# Antibody Fv variants against a plasmid maintenance system killer protein

The target was the plasmid maintenance system killer protein from Bacillota.

Target sequence: MKIIFKNRKLENECLNPKITTRRYGVKMSLKIKQRIVEIRAADTVEQLVEFSIGRCHPLHGSRMGEYAVDLVHPFRMVFTKVNGVSKTVCIIEIVDYH

Starting Fv, with heavy chain (HC) and light chain (LC) each numbered sequentially: VH: QVQLQESGPGLVKPSETLSLTCTVSGFSVSDSFWHWVRQAPGKGLEWLGVIPTGGETKYNTPFTSRLTISVDTSKNQFSLKLSSVTAADTAVYYCARLSELEATHWGQGTLVTVSS VL: EIVLTQSPDFQSVTPKEKVTITCRASQSISENLHWYQQKPDQSPKLLIKHASTLASGIPSRFSGSGSGTDFTLTINSLEAEDAATYYCQQYLRLPPTFGQGTKLEIK

Backbone model:
């Protein structure tokens, strides 16, 4: 799938290894890179869920329509499908999940 | 240019293990989802399983007890092992990259015959 | 499991004629459908991706249409080299499933 980002700050935090490592450390930098490669390799979000890529699952309640994959505990990467654009997801947040 | 090539024995005895390797060139085996598909003579295509990058290997339900798919990143290869074969497992076996819209690739196929 | 049903199973056609092959999915797959051509003793060849996008190197006489559950492959002016078996494949969900195939022969 194609990946877009909510904003340039998040894009840099995910794609620039120097920025990612400085903000989150080496383990997170590697895991974020891994998740990006996996999302690019999949054709649909349904495949990510069915393959259990990073325990991919839909979110509920106020976050309905969003999906999460695990990073280094306790962090998760949250993304959405892009409306009207097949095979594109938008990464919206790296969140500390407690 | 991405290329996939199946290799392995063309003849396997009943009850033994069918073992095939797919060699990937022009692309990293770590960066995609890799599929095995087979086609019995005169029949349609049957999906066997997939090994995704960093995810769980998934098998078609009838094969979950006898099929193993694995990756060797050092050789840029992925492999299939199908145990306890019978004549019903006689087919052309394809390795494939099916999970990307712009870059669907199939190997040339290798016929495996299960016979005494 | 998403079942794909093709129609017809077999068709004998005259060169230069228009050919239409259909694929119906048991549930909506949006546009997540490929069309393949397979000639004897060859691997499947991608013709149409994502229901309607012509794959690289495929002649413009091939076209695909449809969304949801009903899909069509069209060959607008059949050539002798188009004699083959044609398959649809969905890639929305696991397991990826294929139609049973449509064999085209030339009269």
């Amino acid at each position: 799938m194609k990946i877009i980002f909510k904003n340039r700050k998040l894009e840099n935090e995910c794609l620039n290894p120097k920025i990612t490592t400085r903000r989150y450390g080496v383990k997170m930098s590697l895991k974020i890179k891994q998740r990006i490669v996996e999302i690019r390799a999949a054709d649909t979000v349904e495949q990510l869920v069915e393959f259990s890529i990073g325990r991919c699952h839909p979110l509920h309640g106020s976050r309905m329509g969003e999906y999460a994959v695990d990073l280094v505990h306790p962090f998760r990467m949250v993304f959405t499908k892009v409306n009207g654009v097949s095979k594109t997801v938008c990464i919206i947040e790296i969140v500390d999940y407690h | 240019q991405v290329q996939l090539q199946e290799s392995g024995p063309g003849l396997v005895k009943p009850s033994e293990t069918l073992s095939l390797t797919c060699t990937v060139s022009g692309f990293s085996v770590s960066d995609s989802f890799w599929h095995w598909v087979r086609q019995a003579p005169g029949k349609g295509l049957e999906w066997l399983g997939v090994i995704p990058t960093g995810g769980e290997t998934k098998y078609n339900t009838p094969f979950t007890s006898r099929l193993t798919i694995s990756v060797d990143t050092s050789k840029n290869q992925f492999s299939l092992k199908l145990s306890s074969v019978t004549a019903a497992d006689t087919a052309v076996y394809y390795c494939a990259r099916l999970s990307e819209l712009e870059a669907t690739h199939w190997g040339q196929g290798t016929l495996v015959t299960v016979s005494s | 499991e998403i079942v794909l049903t093709q129609s017809p199973d077999f068709q004998s056609v005259t060169p230069k004629e228009k050919v239409t092959i259909t694929c119906r999915a048991s549930q909506s797959i949006s546009e997540n459908l490929h069309w393949y051509q397979q000639k004897p003793d060859q691997s499947p060849k991608l013709l149409i991706k994502h229901a309607s996008t012509l794959a690289s190197g495929i002649p413009s006489r091939f076209s695909g249409s449809g969304s949801g559950t009903d899909f069509t492959l069209t060959i607008n002016s059949l050539e002798a080299e188009d004699a083959a078996t044609y398959y649809c494949q969905q890639y929305l969900r696991l397991p990826p499933t294929f139609g049973q195939g449509t064999k085209l022969e030339i009269k």

All structures and effects on binding described here were computed by a prediction model, and none was measured in a laboratory.

## 1. HC G54V + LC R93Y

Predicted affinity fell when HC G54V + LC R93Y was applied to the starting design. HC G54, in CDR-H2, had grazed target Q34 and E38, while LC R93, in CDR-L3, had lain against target E46 and formed a salt bridge with E50. The variant could not be placed reliably on the target. Losing the charge pair was a plausible cause, although a branched valine might also have strained the glycine's loop. Neither mutation was kept.

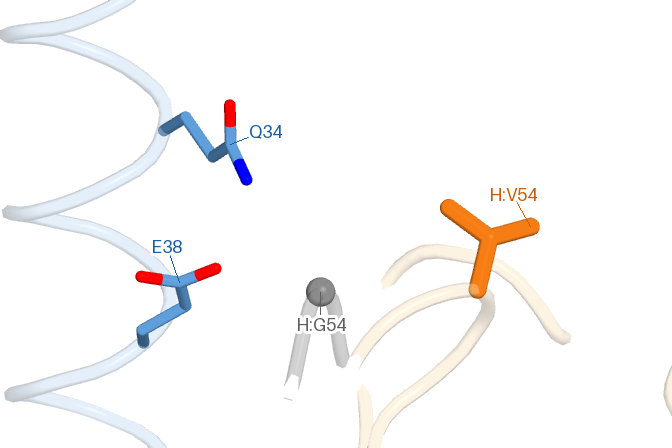
HC G54V overlaid on the earlier pose near target Q34 and E38, with the old side chain gray, the new one orange and target residues blue. Only one of the repeated predictions is pictured each time, with dashes for its possible hydrogen bonds; the text counts only contacts that most of the models share.

## 2. HC S99D

HC S99D, in CDR-H3, was predicted to impair binding severely. The serine had made only light contact with target A41 and D43, and with aspartate no dependable binding mode emerged. A carboxylate so near target D43 would probably have been repelled by it. The starting design remained the best so far.

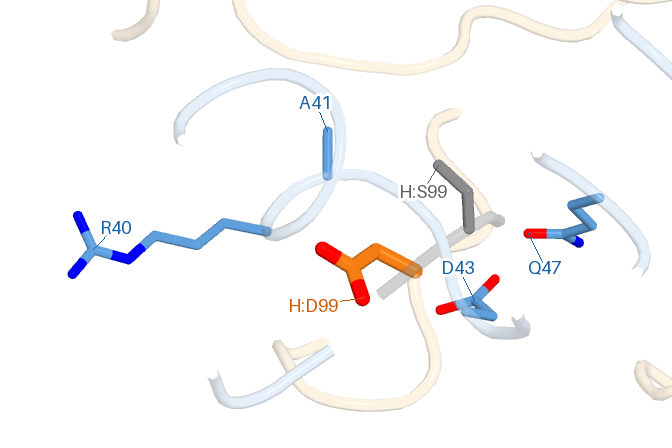
HC S99D with target R40, A41, D43 and Q47.

## 3. LC N32Y

With LC N32Y, in CDR-L1, predicted affinity was essentially unchanged. The asparagine had brushed target T44, S86 and K87. Tyrosine settled against target T44, but LC L92 lost its packing and backbone hydrogen bond to that same residue. The larger ring appeared to trade one interaction for another, and it was not carried forward.

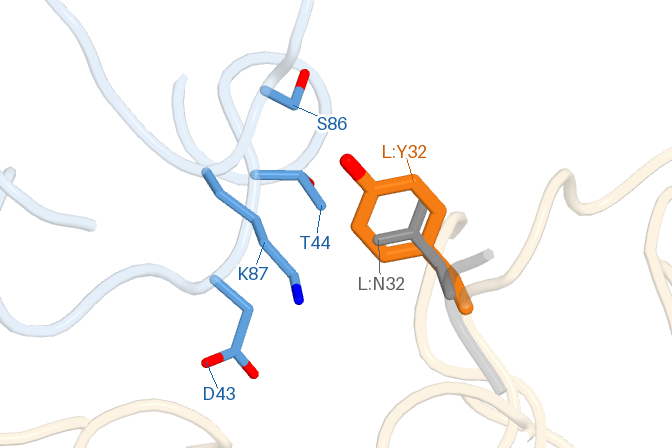
LC N32Y beside target D43, T44, S86 and K87.

## 4. HC D31E + HC P52L

HC D31E + HC P52L raised predicted affinity sharply and became the best design so far. In CDR-H1, HC D31 had rested on target V37, whereas glutamate only skimmed V37 and A41. In CDR-H2, leucine kept the proline's contacts with target F51 and I53.

Nearby, HC T53 gained packing against target V37, HC K58 a hydrogen bond to the backbone of target F51, and HC L101 contact with target D43. HC V50 left target F51, and LC Y91 lost its contact with target D43 and its backbone hydrogen bond to Q47. Leucine may have let the loop seat better on this hydrophobic patch, but neither mutation was tested alone.

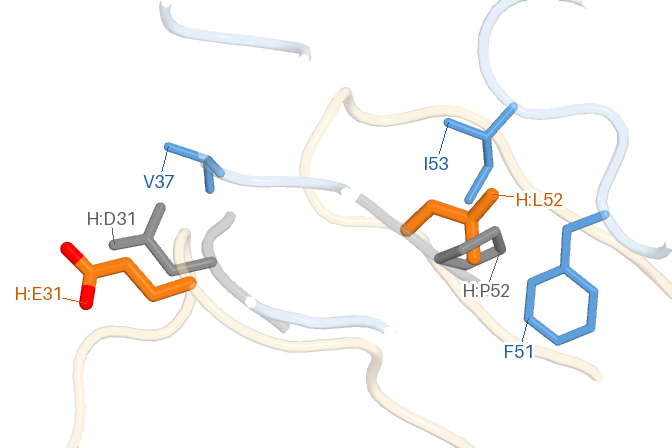
HC D31E + HC P52L with target V37, F51 and I53.

## 5. HC T53G + HC E100F

The pair HC T53G + HC E100F was predicted to improve binding, and both mutations were carried forward. Glycine gave up the threonine's packing on target V37 and only just reached E38. In CDR-H3, phenylalanine preserved the backbone hydrogen bond to target D43 while removing a negative charge beside it, which probably relieved repulsion. HC F33 exchanged target Q47 for E38, LC Y91 gained packing on target Q47, and HC S99 lost its hydrogen bond to target D43. This comparison alone could not apportion the gain.

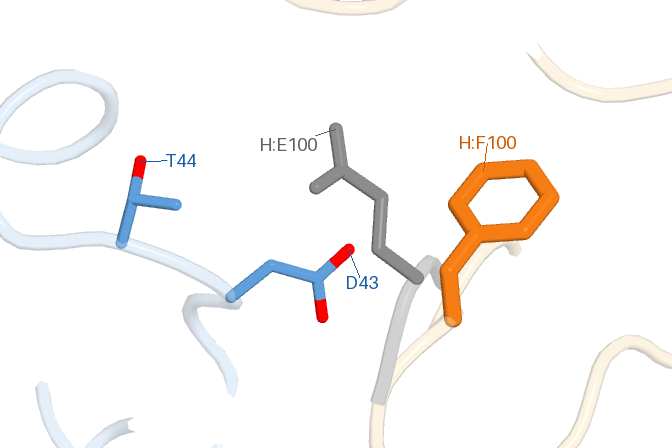
HC E100F next to target D43 and T44.

## 6. HC E31F + HC L52W

Introducing HC E31F + HC L52W lowered predicted affinity steeply. HC F31 lay against target V37, as the glutamate had in the best design so far. Tryptophan touched target E38 and I53, where leucine had covered F51 and I53. The Fv shifted, gaining contacts through HC V50 and LC H50 but losing, among others, the hydrogen bond from HC K58 to target F51. The indole may have been too large for the site, though either mutation could have contributed. Both were discarded.

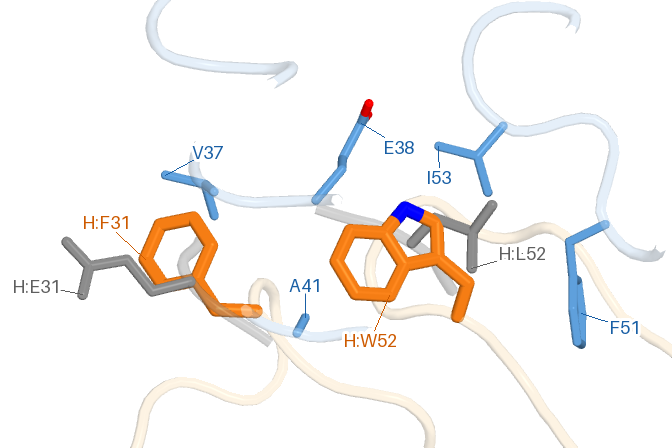
HC E31F + HC L52W among target V37, E38, A41, F51 and I53.

## 7. HC F33R + LC R93D

HC F33R + LC R93D was predicted to impair binding greatly and was dropped. HC F33, in CDR-H1, had spanned target E38, A41, A42, F51 and I53, and LC R93 had paired with target E50. The variant had no trustworthy pose. In chemical terms, it put a charge onto a mostly nonpolar patch and turned an attraction to target E50 into a likely repulsion, and either might have been enough.

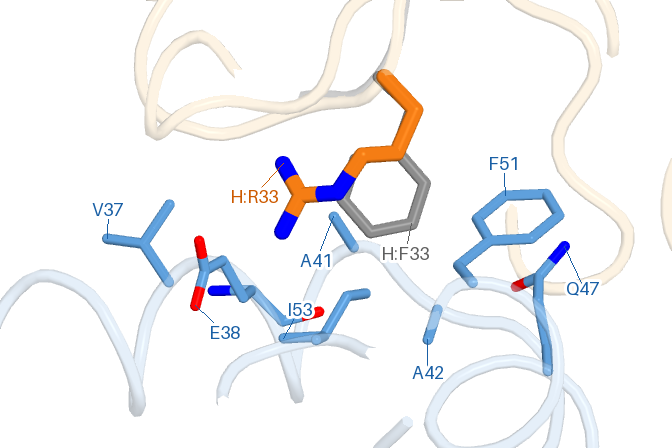
HC F33R superimposed on the earlier pose, with target residues including A41, A42, F51 and I53.

## 8. LC N32T + LC Y91I

A large fall in predicted affinity followed LC N32T + LC Y91I, so neither was retained. LC N32 had grazed target T44, and threonine found no consistent partner. LC Y91, in CDR-L3, had packed against target Q47 and F51, whereas isoleucine scarcely reached F51. HC L101 also lost target M1, although HC F33 regained target Q47 and HC S99 its bond to target D43. Loss of the aromatic ring's reach seemed the likelier cause, but it was not isolated.

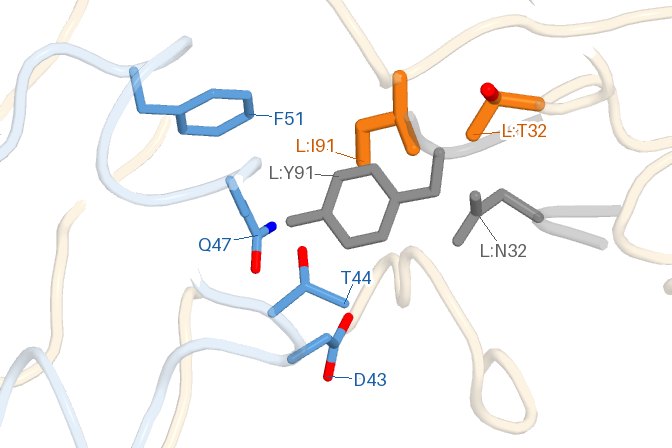
LC N32T + LC Y91I with target D43, T44, Q47 and F51.

## 9. HC F100E

HC F100E restored the starting residue, and predicted affinity fell sharply. The backbone hydrogen bond to target D43 survived, but a negative side chain again sat close to that aspartate, and LC Y91 lost its packing on target Q47. This single mutation showed that phenylalanine was strongly favored over glutamate here, plausibly because it avoided repulsion. Whether another neutral residue would serve as well was not tested. HC F100 stayed.

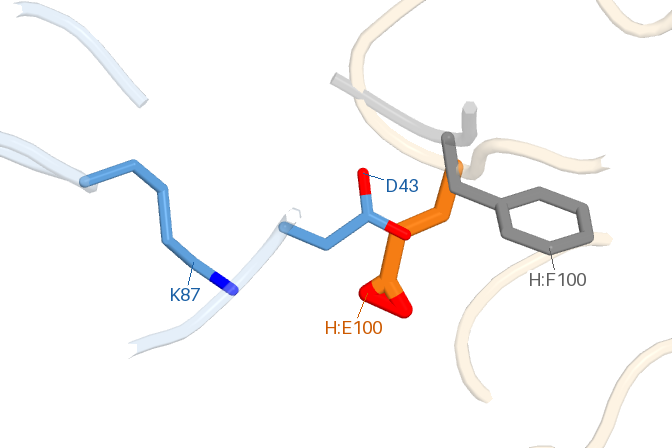
HC F100E near target D43 and K87.

## 10. HC G53T

HC G53T also restored a starting residue, and predicted affinity rose. Where glycine had merely brushed target E38, threonine packed against V37. HC S99 recovered its hydrogen bond to target D43, HC F33 moved from target E38 to Q47, and LC Y91 gave up packing on target Q47. Threonine's methyl group probably suited the valine surface. This variant became the best design so far, and it implied that the gain in variant 5 had come from HC E100F despite the glycine.

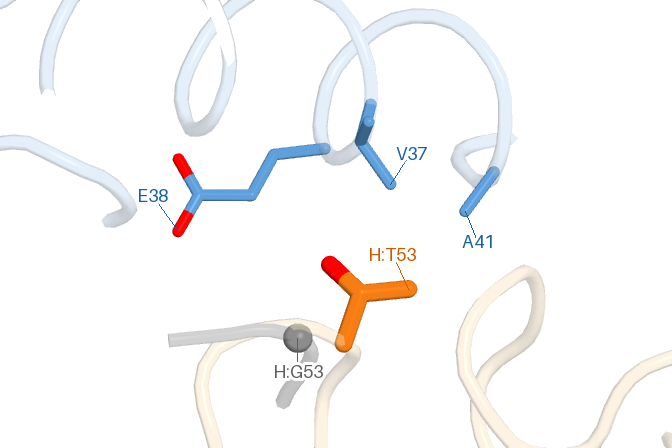
HC G53T facing target V37, E38 and A41.

## 11. LC Y91V + LC L94Y

Together, LC Y91V + LC L94Y were predicted to impair binding badly. LC Y91 had hydrogen-bonded to target Q47 and leaned on F51, while valine only grazed Q47. LC Y94 kept the leucine's backbone hydrogen bond to target E50 and its packing on E50 and F51. HC F100 gained packing on target D43, but HC S99 lost its bond there and HC F33 lost target Q47 and F51. As in variant 8, shortening LC Y91 was a reasonable suspect, though added bulk at LC 94 could also have disturbed the fit. The pair was set aside.

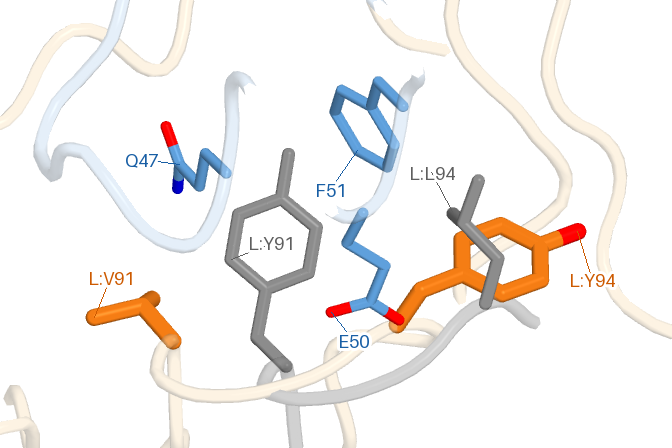
LC Y91V + LC L94Y with target Q47, E50 and F51.

## 12. HC T53M

On its own, HC T53M caused a steep fall in predicted affinity. Methionine kept contact with target V37 and extended to E38, but the Fv moved. HC F33 came away from target A41, A42 and Q47, while HC F100 picked up target Q47. The longer side chain seemed to gain local contact at the expense of the central packing, and threonine was retained.

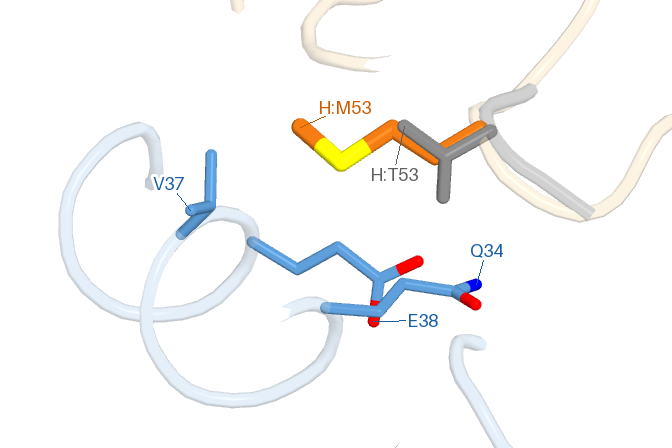
HC T53M with target Q34, V37 and E38, the earlier binder overlaid on the new pose.

## 13. HC F33Y + LC L94I

For HC F33Y + LC L94I, predicted affinity fell far below that of the best design so far. HC F33 had covered target A41, A42, Q47, F51 and I53, and LC L94 had sat against target E50 and F51. No reliable pose was available to show new contacts. Both mutations were chemically modest, which suggested a close fit with little room for an added hydroxyl, a repositioned branch, or both. Neither was adopted.

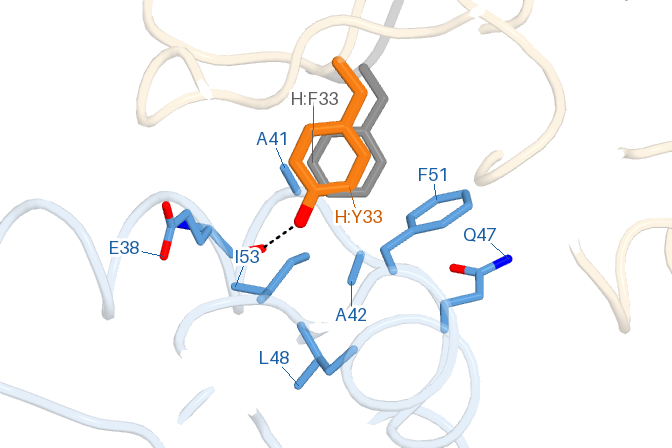
HC F33Y amid target residues including A41, A42, Q47, F51 and I53.

## 14. HC F33H + HC S99N

HC F33H + HC S99N was predicted to impair binding heavily and was not kept. HC F33 had filled the nonpolar patch around target A41 and F51, and HC S99 had hydrogen-bonded to target D43, but the variant's placement was uncertain. Histidine may have been too polar for the patch, and asparagine too long for the serine's position. Their effects could not be separated.

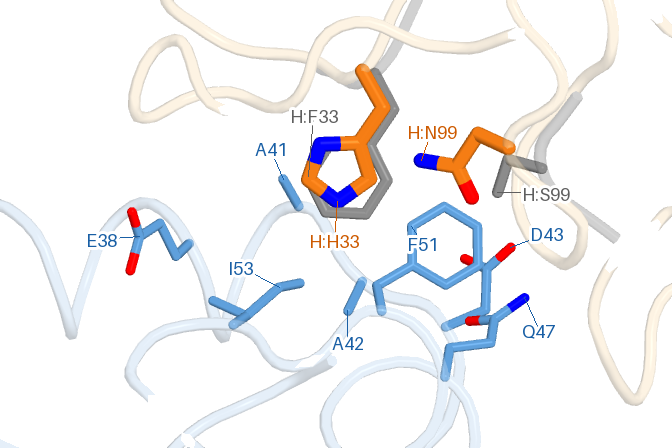
HC F33H + HC S99N with target residues including A41, D43, F51 and I53.

## 15. HC T53Q + LC Y91G

With HC T53Q + LC Y91G, predicted affinity dropped a long way, and the best design so far stood. HC T53 had packed against target V37, and LC Y91 had engaged target Q47 and F51. No convincing complex was obtained for the variant. Glycine removed the tyrosine side chain entirely, and glutamine, like methionine, may have been too long for HC 53.

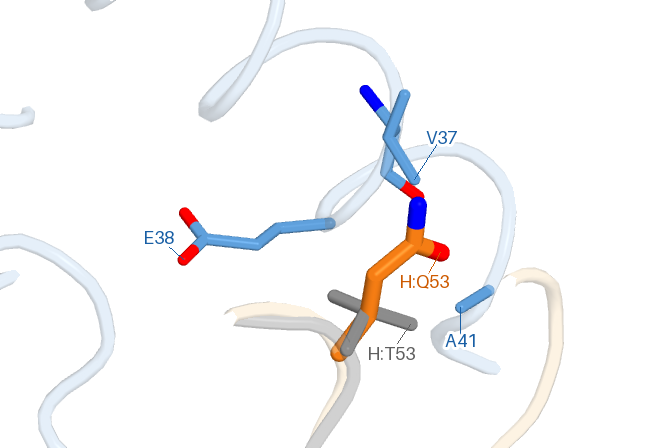
HC T53Q placed on the earlier pose beside target V37, E38 and A41.

## 16. HC S99A

The single mutation HC S99A was predicted to impair binding severely. It removed the hydroxyl available for hydrogen bonding to target D43, and the Fv no longer had a well-defined placement. Taken with the aspartate and asparagine variants, this suggested that the position needed both small size and a hydroxyl group. Serine was kept.

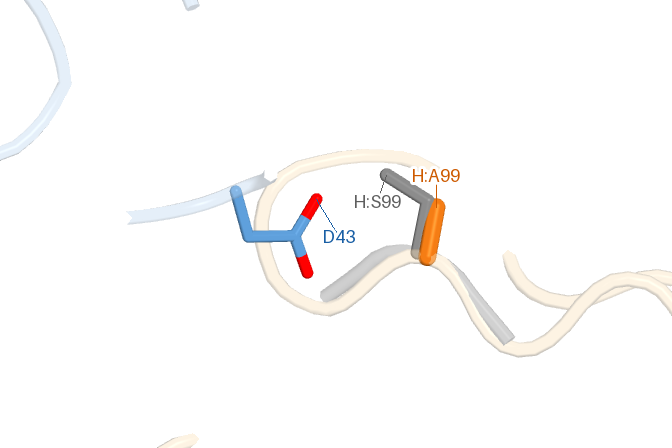
HC S99A overlaid on the earlier pose next to target D43.

## 17. HC S32A + HC T104I

HC S32A + HC T104I lowered predicted affinity greatly and was rejected. At HC 32, in CDR-H1, serine and alanine both lightly touched target A41. At HC 104, in CDR-H3, neither threonine nor isoleucine met the target consistently. The contacts did not explain the result.

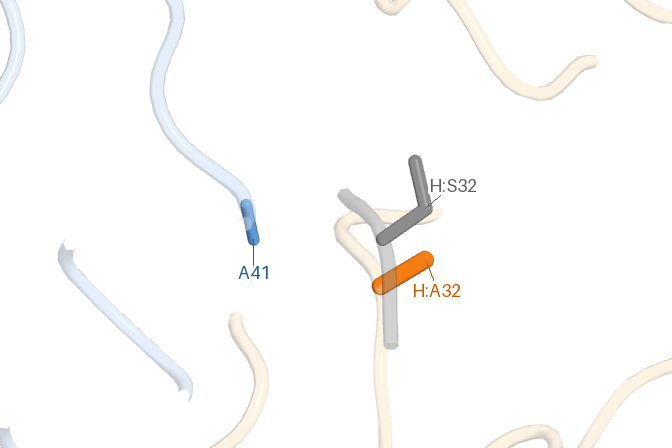
HC S32A beside target A41.

## 18. HC E31N + HC T53N

Predicted affinity fell with HC E31N + HC T53N, and neither was carried forward. HC 31 stayed peripheral, grazing target V37 as well as A41. HC N53 kept the contact with target V37 and added E38. HC F33 shifted from target Q47 to E38, HC S99 lost its bond to target D43, and LC Y91 exchanged its hydrogen bond to target Q47 for a backbone one and packing. A similar rearrangement had accompanied glycine at HC 53, hinting that threonine helped position its neighbors, although HC E31N could have shared the cost.

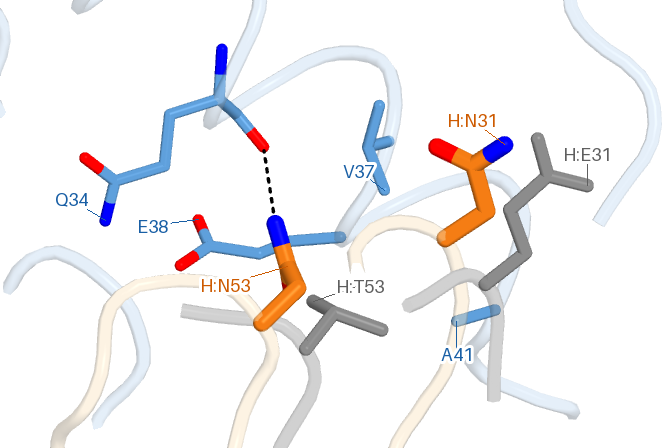
HC E31N + HC T53N with target Q34, V37, E38 and A41.

## The best design and what the target favored

Variant 10 was the best overall. It differed from the start by HC D31E + HC P52L + HC E100F, with a confidently modelled interface and much higher predicted affinity.

Final sequence: VH: QVQLQESGPGLVKPSETLSLTCTVSGFSVSESFWHWVRQAPGKGLEWLGVILTGGETKYNTPFTSRLTISVDTSKNQFSLKLSSVTAADTAVYYCARLSFLEATHWGQGTLVTVSS VL: EIVLTQSPDFQSVTPKEKVTITCRASQSISENLHWYQQKPDQSPKLLIKHASTLASGIPSRFSGSGSGTDFTLTINSLEAEDAATYYCQQYLRLPPTFGQGTKLEIK

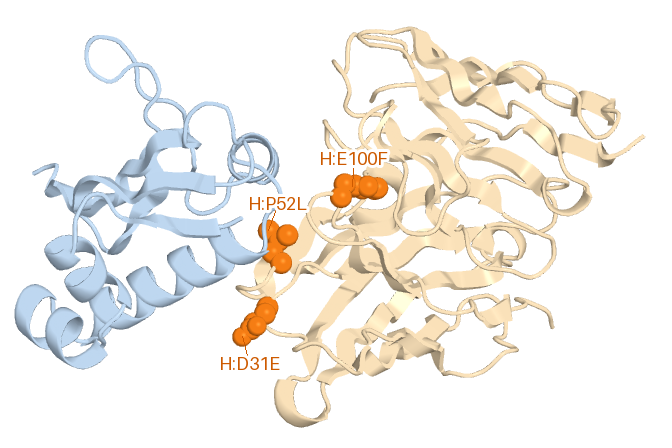
The whole final complex, with the target pale blue, the binder pale orange and the side chains of HC D31E + HC P52L + HC E100F as orange spheres.

The predictions favored close nonpolar packing around target F51 and I53. HC F33 covered these residues along with target A41, A42 and Q47, with HC L52 alongside. LC Y91, LC L94 and HC K58 also enclosed target F51 and hydrogen-bonded to target Q47, E50 and F51 respectively. Next to target V37, compact HC T53 did better than either glycine or methionine.

At the target's acidic residues, the predictions favored neutral or complementary partners. Target D43 was held by the small, polar HC S99 and the backbones of HC F100 and HC L101, with the leucine also reaching target M1 and K87. Target E50 paired with the positive LC R93.

The clearest things to avoid, judging by single mutations, were negative charge at HC 99 or HC 100, loss of the HC S99 hydroxyl, and a long side chain at HC 53. On the less direct evidence of paired mutations, the predictions also favored keeping phenylalanine at HC 33, tyrosine at LC 91, arginine at LC 93, and leucine rather than a bulky aromatic at HC 52 and LC 94.